# Side-chain substitutions in a minibinder against a Burkholderia lytic transglycosylase

The target is a lytic transglycosylase domain-containing protein from the Burkholderia cepacia complex. Its site is a mostly helical surface of aromatic and aliphatic side chains, bordered by charged residues.

Target sequence: MWIRFLSVWLTATFLVVQPRAALADCFDDAASFHHVNPVILRAIAIVESGGKTDATNRNSNGSVDYGMMQINSIHLPSLARYGIGKADLYNGCKSVYLGAWILRRSIDRYGNTWEAVGTYNSSTPVYRDRYAAKIKAMVNRLLTQGNGDQK

Starting binder, 63 residues in three helices: MEIEKMHELEFLMIALYFLMKDSGMEEEGKEKIKEIRELAEKEGVDAAIEKVLKELEKVEKAQ

Structure prediction before any mutation:
């Protein structure tokens, strides 16, 4: 029937410093929108691009990854039909929503596991597992340092 | 398959929301997304996909 899972981990760990305003809002909103963990989304943004909205990387199959969440160019034709173009993939909030959608698809396919998180980057086991380890380490850092990192 | 249709619906809702937000209709966009999710629960994913596609055409027409 429905496999949507009620993961309302209201990570009510709102830290005193809510206020990396725009990015914090987008990660929390996108996570709620797609029922994924917002700390994982933040970790992905950092690992994929260092949080930089202008990142661009070419893949070996000729596709291109754009923006903070490294959204693949395969989505461009569908988005263009509705007036959303490549420039929008460099928009931080839009990037986060699309990245969350990609992560949701991985979780639905592989389960709520670190393997699923690794497939955000690659289905090849060695790269998948290396990526998952990077994200897990970043998540642990984010959870233990509290918000308000001056970086 | 139901999972693939759910993923398609979620993708289309992203497009609708951001087109509405960019047109100055962010709160209406949020409300529309809520309506579409409720429709999916009550009448199924196919009905919700049909509705979001119709809404996308409206927003595209308004530019």
């Amino acid at each position: 029937m429905w496999i949507r899972f009620l993961s309302v981990w209201l990570t009510a760990t709102f830290l005193v410093v809510q206020p990396r305003a725009a990015l914090a809002d987008c990660f929390d909103d996108a996570a709620s929108f797609h029922h994924v963990n917002p700390v994982i989304l933040r970790a992905i943004a950092i690992v994929e691009s260092g949080g930089k909205t202008d990142a661009t990387n070419r893949n070996s199959n000729g596709s291109v990854d754009y923006g903070m969440m490294q959204i693949n160019s395969i989505h461009l034709p569908s988005l263009a039909r509705y007036g959303i173009g490549k420039a929008d993939l460099y928009n931080g909030c839009k990037s986060v929503y699309l990245g969350a959608w990609i992560l949701r698809r991985s979780i639905d396919r592989y389960g709520n596991t670190w393997e699923a998180v690794g497939t955000y980057n690659s289905s090849t086991p060695v790269y998948r597992d290396r990526y998952a380890a990077k994200i897990k380490a970043m998540v642990n850092r984010l959870l233990t340092q509290g918000n308000g990192d001056q970086k | 398959m139901e999972i693939e249709k759910m993923h398609e619906l979620e993708f289309l809702m992203i497009a609708l929301y951001f087109l509405m937000k960019d047109s100055g209709m962010e709160e209406e966009g949020k409300e529309k997304i809520k309506e579409i999710r409720e429709l999916a629960e009550k009448e199924g994913v196919d009905a919700a996909i049909e509705k979001v596609l119709k809404e996308l055409e409206k927003v595209e027409k308004a530019q």

Structures and binding changes alike come from a computational model's assessment of each variant's interface, and none is measured. Each variant is made from the incumbent, the best design so far, and compared with it.

## Helix 1 and its supporting helices

If I14→V/D22→P is tested, it is predicted to come out behind the incumbent. On binder helix 1, I14 sits among target F33, H34, Y97 and W101, while binder D22 forms a salt bridge with target K94. The variant cannot be placed reliably on the target. Valine offers less surface, and proline removes the charge and may disturb the helix, so either could contribute.

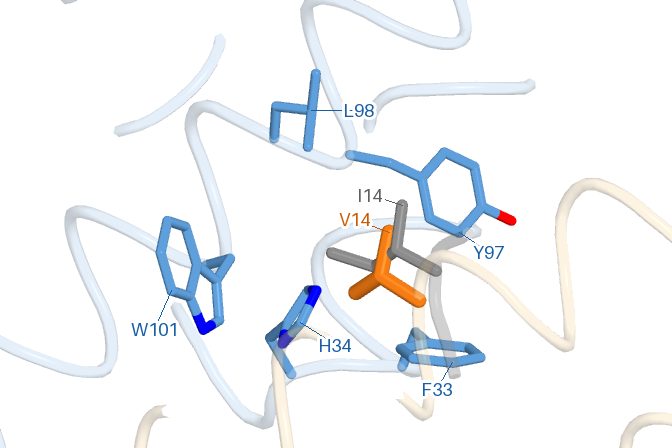
Binder I14→V near target F33, H34, Y97 and W101, with the old side chain gray, the new one orange and target residues blue. Only one of the repeated predictions is pictured each time, with dashes for its possible hydrogen bonds; the text follows the consensus of the predictions, so the two can differ.

The modeled complex suggests that I3→L leaves binding about the same. Near the start of helix 1, isoleucine only grazes target D108, whereas leucine rests against it. Hydrocarbon contact with an acidic side chain probably offers little, and the starting design stays.

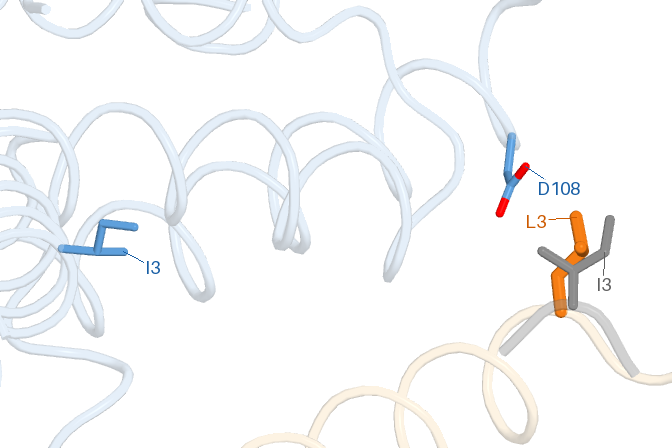
Binder I3→L beside the target's I3 and D108.

Note: F18→K/E41→L is expected to weaken the complex greatly. Binder F18 lies against target K94 and Y97, while binder E41, on helix 2, has no lasting contact. No dependable binding mode emerges. Replacing an aromatic ring with a positive charge beside a target lysine is the likelier cause, though it is not tested alone.

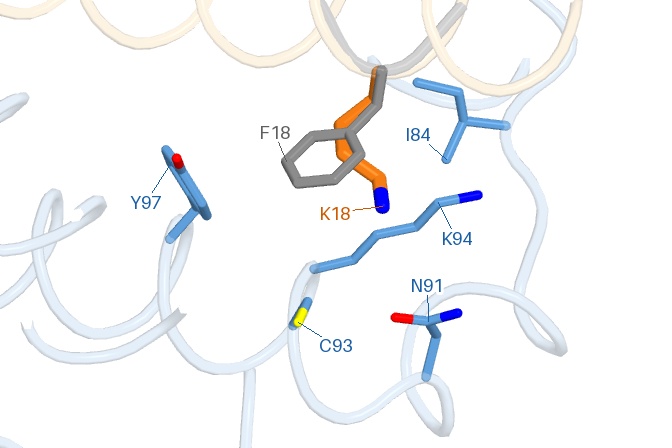
Binder F18→K, overlaid on the earlier design's pose, near target I84, K94 and Y97.

As a variant of the incumbent, V45→R is predicted to bind about equally well. Neither side chain at this helix 3 position engages the target, yet the binder shifts. Its A15 gains contact with target Y82, its F11 leaves target L98, and its H7 loses both a backbone hydrogen bond with target W101 and packing against target D108. The substitution is not kept.

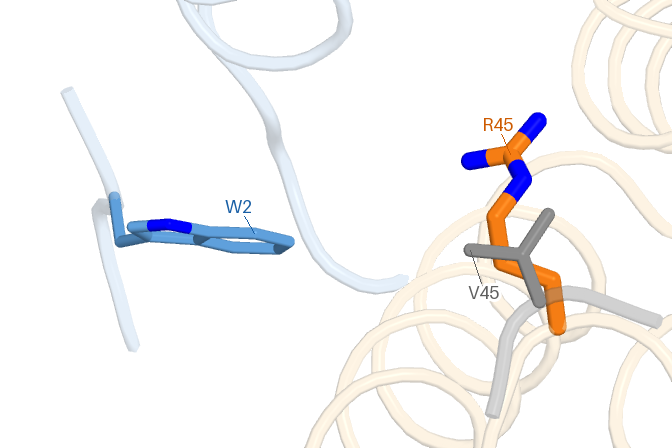
Binder V45→R with target W2.

What I14→Y/F18→Q/E41→W produces is much weaker predicted binding. Binder I14 and F18 both meet target Y97 in the incumbent, and the variant has no trustworthy placement. Tyrosine may be too bulky at 14 and glutamine too polar at 18, but their effects cannot be separated from each other or from the tryptophan on helix 2.

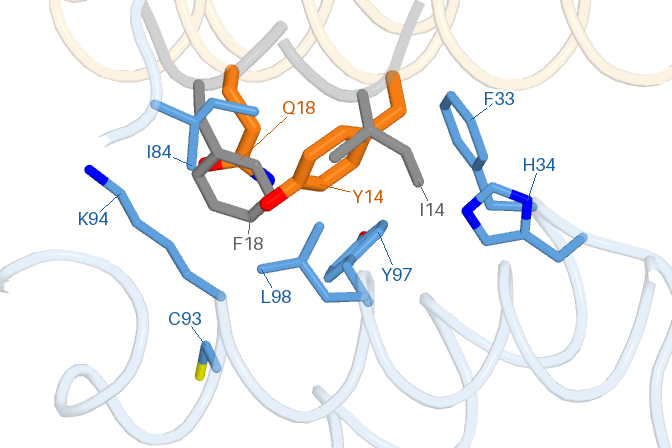
Binder I14→Y/F18→Q among target F33, H34, K94 and Y97.

If E10→D/M13→F is tested, it is expected to finish about level with the incumbent. Either acid at binder position 10 only brushes target F33, H34 and W101, and phenylalanine at 13 meets target F33 as methionine does. Binder F11 loses contact with target L98. The added ring finds no new partner, and the incumbent stands.

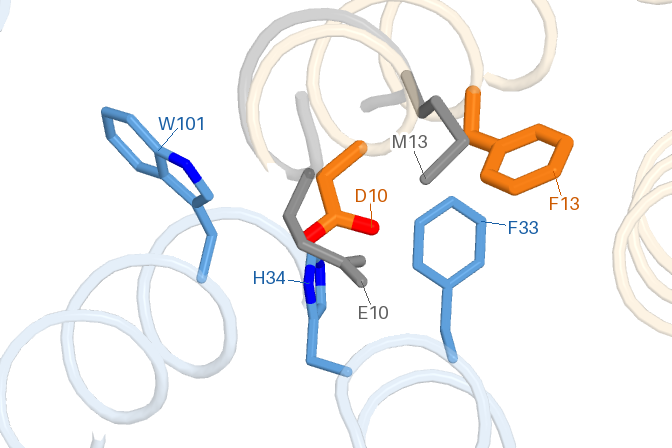
Binder E10→D/M13→F beside target F33, H34 and W101.

The modeled complex suggests that I14→V/I33→V/E41→N makes little difference to binding. Binder V14 retains target F33 but no longer reaches target H34, Y97 or W101. On helix 2, binder V33 still touches target F33, and position 41 remains free. Nothing is carried forward, but the tolerance of valine here points to D22→P as the likelier problem in the first variant.

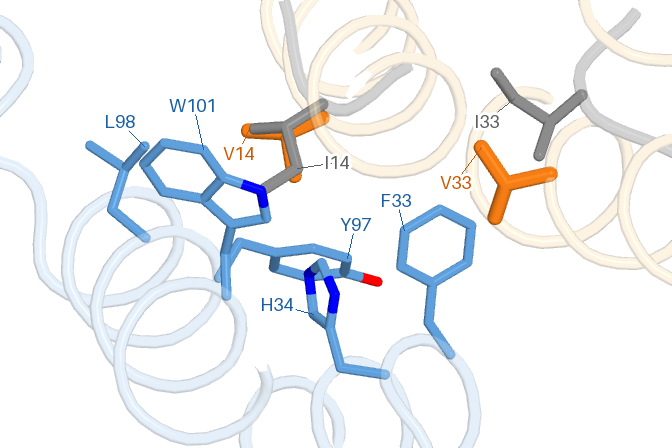
Binder I14→V/I33→V near target F33, H34, Y97 and W101.

Note: F11→H/F18→I is expected to give a far weaker complex. Binder F11 contacts target S78, L79, L98 and W101, while binder F18 covers target K94 and Y97 two turns along the helix. With both rings replaced, the binder's position becomes uncertain. Histidine is more polar and isoleucine lacks a flat face, so both may fit poorly.

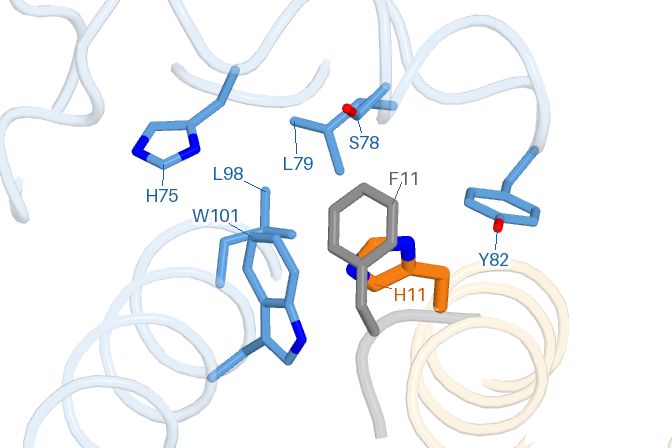
Binder F11→H among target S78, L79, Y82, L98 and W101.

As a variant of the incumbent, L56→I is an about equally effective binder in the prediction. Neither isomer on helix 3 holds a target contact. Elsewhere, binder F18 gains target C93 and binder L53 gains target Y82, without evident benefit. The starting design remains the incumbent.

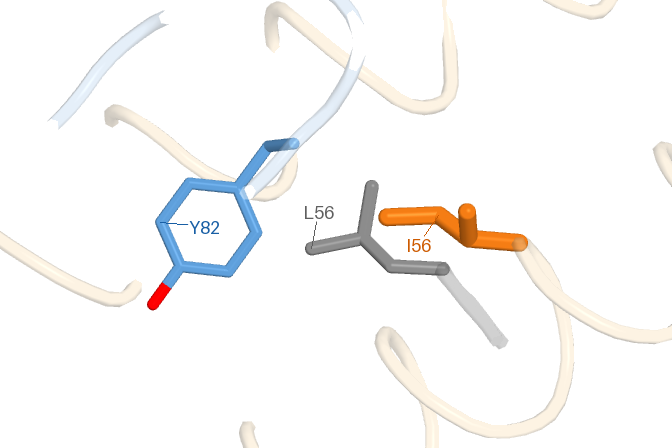
Binder L56→I with target Y82.

## The pocket between target F33 and W101

What I14→M produces is much tighter predicted binding. Methionine keeps isoleucine's contacts with target F33, H34, Y97 and W101 and also reaches target L98, which binder F11 gives up. Binder A15 now meets target Y82, and binder Y17 meets target F33. A longer, unbranched, flexible side chain plausibly threads deeper between the rings. This variant becomes the incumbent.

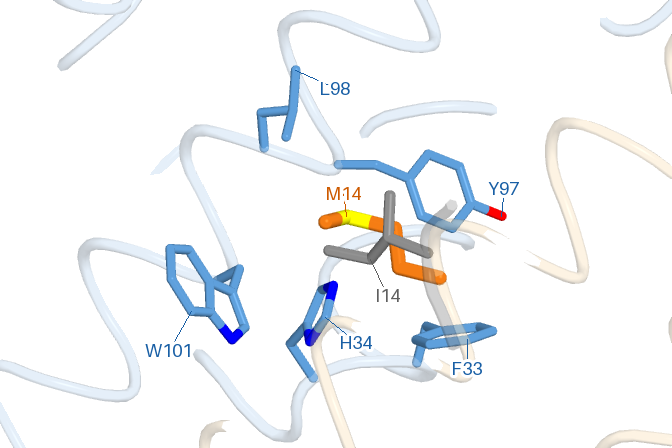
Binder I14→M among target F33, H34, Y97, L98 and W101.

If M14→R is tested, it is predicted to fall far behind the incumbent. Methionine fills the largely nonpolar pocket, whereas the arginine variant yields no reliable complex. Arginine is also long and flexible, so reach alone seems insufficient: burying its large charged tip is probably costly. Binder M14 stays.

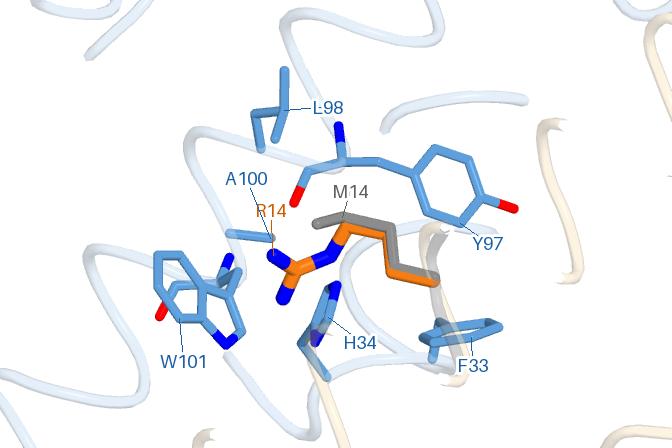
Binder M14→R, overlaid on the earlier design's pose, near target F33, Y97, L98 and W101.

## The surface around target Y82

The modeled complex suggests that A15→L loosens binding. Alanine on helix 1 touches target Y82, and leucine keeps that contact while adding target I84. However, binder L19 loses its contact with target Y82. Leucine's shape may interfere with neighboring packing, so an added contact need not be a gain.

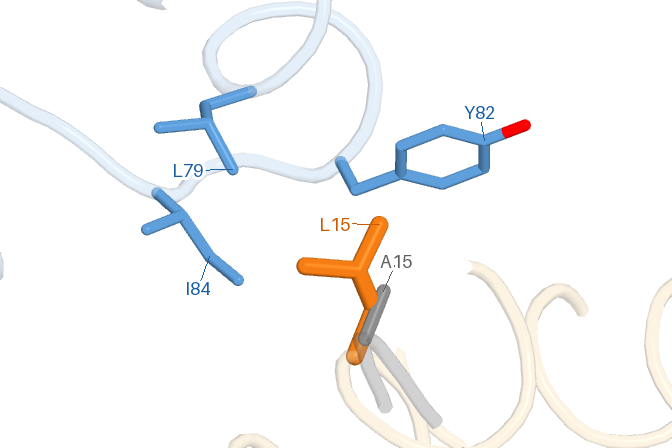
Binder A15→L beside target L79, Y82 and I84.

Note: F11→N/L56→I is expected to strengthen the complex. Binder F11 lies against target S78, L79, Y82 and W101; asparagine stays against Y82 and forms hydrogen bonds with target Y82, W101 and R105. Binder L56 touches target Y82 in this incumbent, but I56 does not. Binder E8 gains packing and a hydrogen bond with that tyrosine, and binder F18 reaches target L98. In exchange, binder H7 loses some contact with target W101 and D108, and binder M14 leaves target H34. The polar network may account for the gain, although neither substitution is isolated in this background. Both are carried forward.

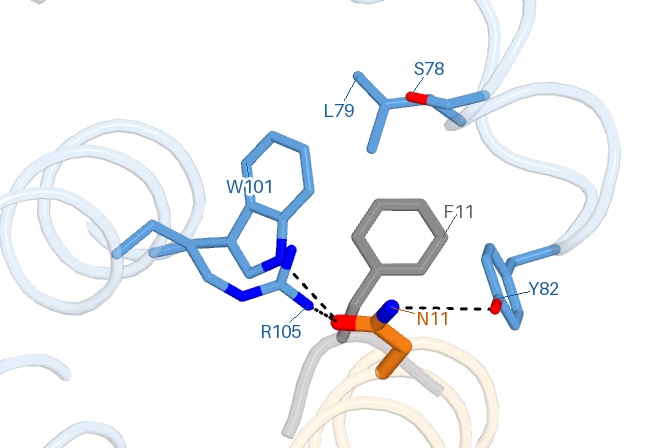
Binder F11→N among target S78, L79, Y82, W101 and R105.

As a variant of the incumbent, N11→F/M13→A/E60→R is predicted to bind about as well. Phenylalanine trades asparagine's hydrogen bonds for its former packing, and position 13 only skims target F33 with either side chain. On helix 3, where E60 has no stable partner, arginine leans on target Y82 and donates a hydrogen bond to the backbone of target R81. The binder shifts, recovering its H7 contacts while its E8 leaves target Y82. Gains and losses appear to cancel, and the incumbent stays.

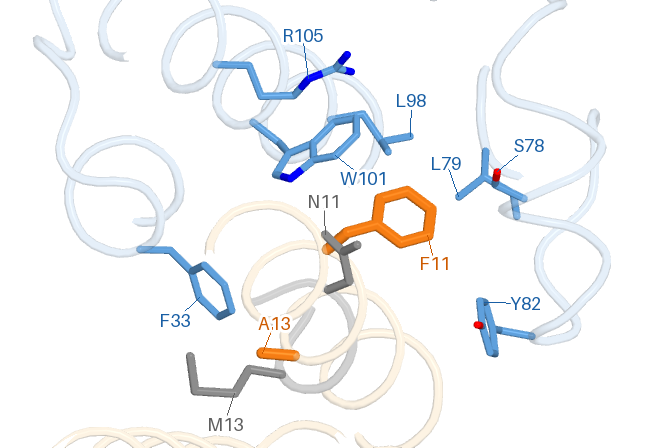
Binder N11→F/M13→A near target F33, L79, Y82, W101 and R105.

What E8→Y/M14→S/Y17→L produces is a large loss of predicted binding. In the incumbent, binder E8 hydrogen-bonds to target Y82, binder M14 occupies the pocket, and binder Y17 lies against target Y97. The variant has no credible docked arrangement. Small, polar serine probably leaves the pocket underfilled, though the other helix 1 substitutions may share the cost.

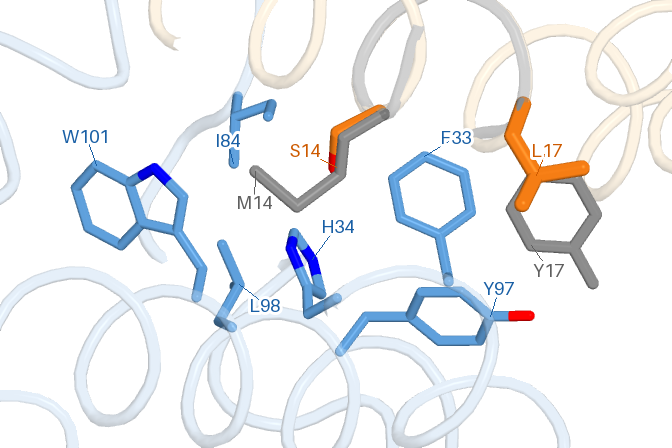
Binder M14→S/Y17→L, overlaid on the earlier design's pose, near target F33, Y97, L98 and W101.

If N11→F/A15→I/E60→R is tested, it is expected to come out ahead of the incumbent. Binder F11 again replaces hydrogen bonds with packing against target S78, L79, Y82 and W101, and binder R60 again engages target R81 and Y82. Isoleucine at 15 meets target Y82 as alanine does, but is larger. The binder shifts, regaining its H7 contacts and bringing its I3 against target D108, while losing its E8 contacts and a salt bridge from its K30 to target D29.

The earlier variant with N11→F/E60→R only draws level, so the difference lies in adding I15, retaining M13, or both. All three substitutions enter the new incumbent.

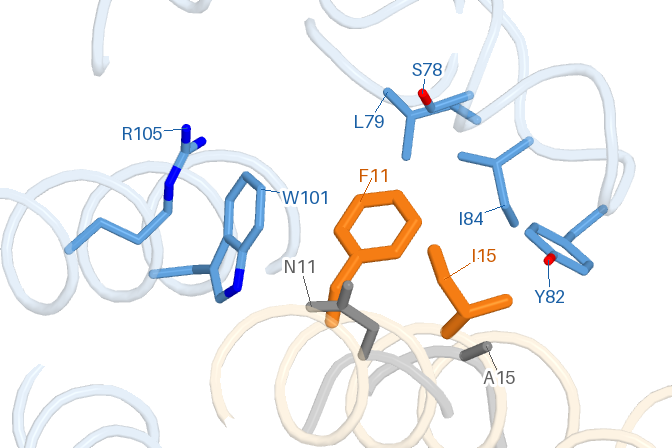
Binder N11→F/A15→I among target S78, L79, Y82, I84 and W101.

## The rim of the site

The modeled complex suggests that D22→Q/R37→Y loosens binding. Glutamine removes a negative charge near target D88, but reduces the salt bridge with target K94 to a hydrogen bond. On helix 2, binder R37 hydrogen-bonds to the backbone of target F33, whereas tyrosine makes only glancing contact with target F33 and H35. The lost polar interactions probably outweigh any relief of repulsion.

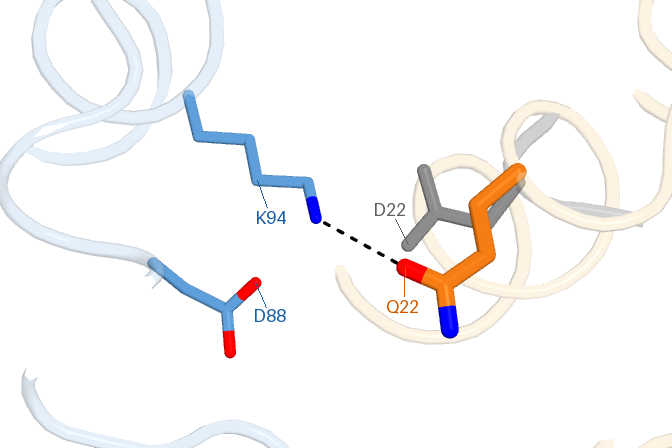
Binder D22→Q beside target D88 and K94.

Note: M13→I/L53→I/R60→M is expected to leave the strength of the complex about unchanged. Binder I13 preserves contact with target F33. On helix 3, position 53 loses target Y82, while methionine at 60 keeps that ring but lacks the hydrogen bond to target R81. Binder F11 also loses target Y82. The contacts do not explain why these losses cost so little, and the incumbent is retained.

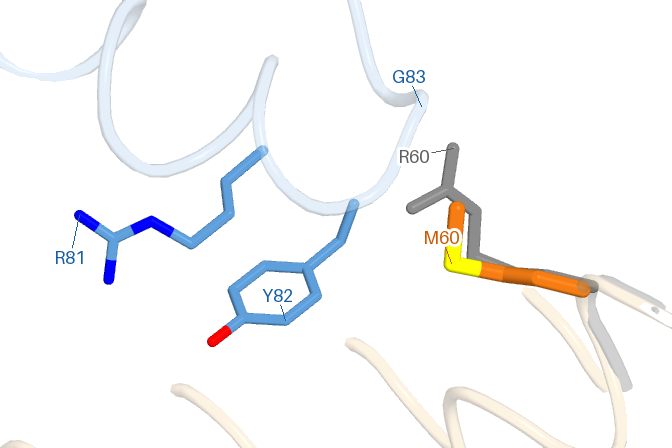
Binder R60→M beside target R81, Y82 and G83.

## The interface as a whole

The best design overall carries I14→M/A15→I/L56→I/E60→R. It is predicted to bind far better than the start, and its interface is modeled with confidence.

Final sequence: MEIEKMHELEFLMMILYFLMKDSGMEEEGKEKIKEIRELAEKEGVDAAIEKVLKEIEKVRKAQ

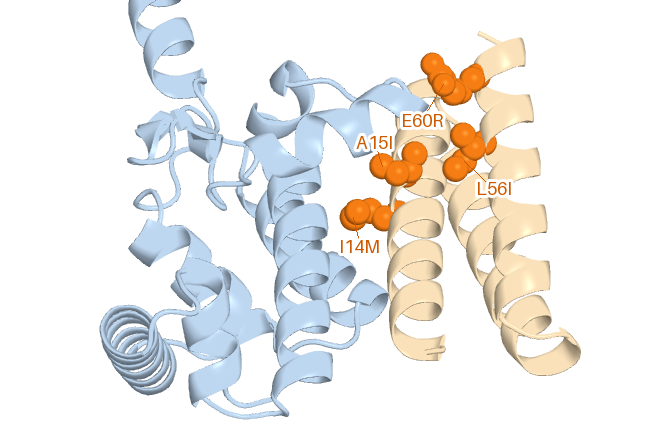
The final complex, with the target pale blue, the binder pale orange and side chains that differ from the start as orange spheres.

The predictions favor a binder whose first helix presents a hydrophobic face to the target's aromatic residues. The clearest preference is methionine at binder position 14, reaching between target F33, Y97 and W101 to L98. Phenylalanine appears suited to binder position 18, since every variant replacing it fares much worse, though always with other substitutions present. Binder position 11 accepts either phenylalanine for packing or asparagine for hydrogen bonds.

Around target Y82, the favored combination includes binder F11, I15 and R60, with methionine also tolerated at 60 in a combined variant. At the rim, the predictions favor keeping binder D22 and R37 together, paired with target K94 and the backbone of target F33. Binder positions 3, 13, 45 and 56 appear more permissive.

The substitutions to avoid are arginine at binder position 14 and leucine at 15, each unfavorable alone. Combined variants also argue, less directly, against serine or tyrosine at 14, histidine at 11 and proline at 22.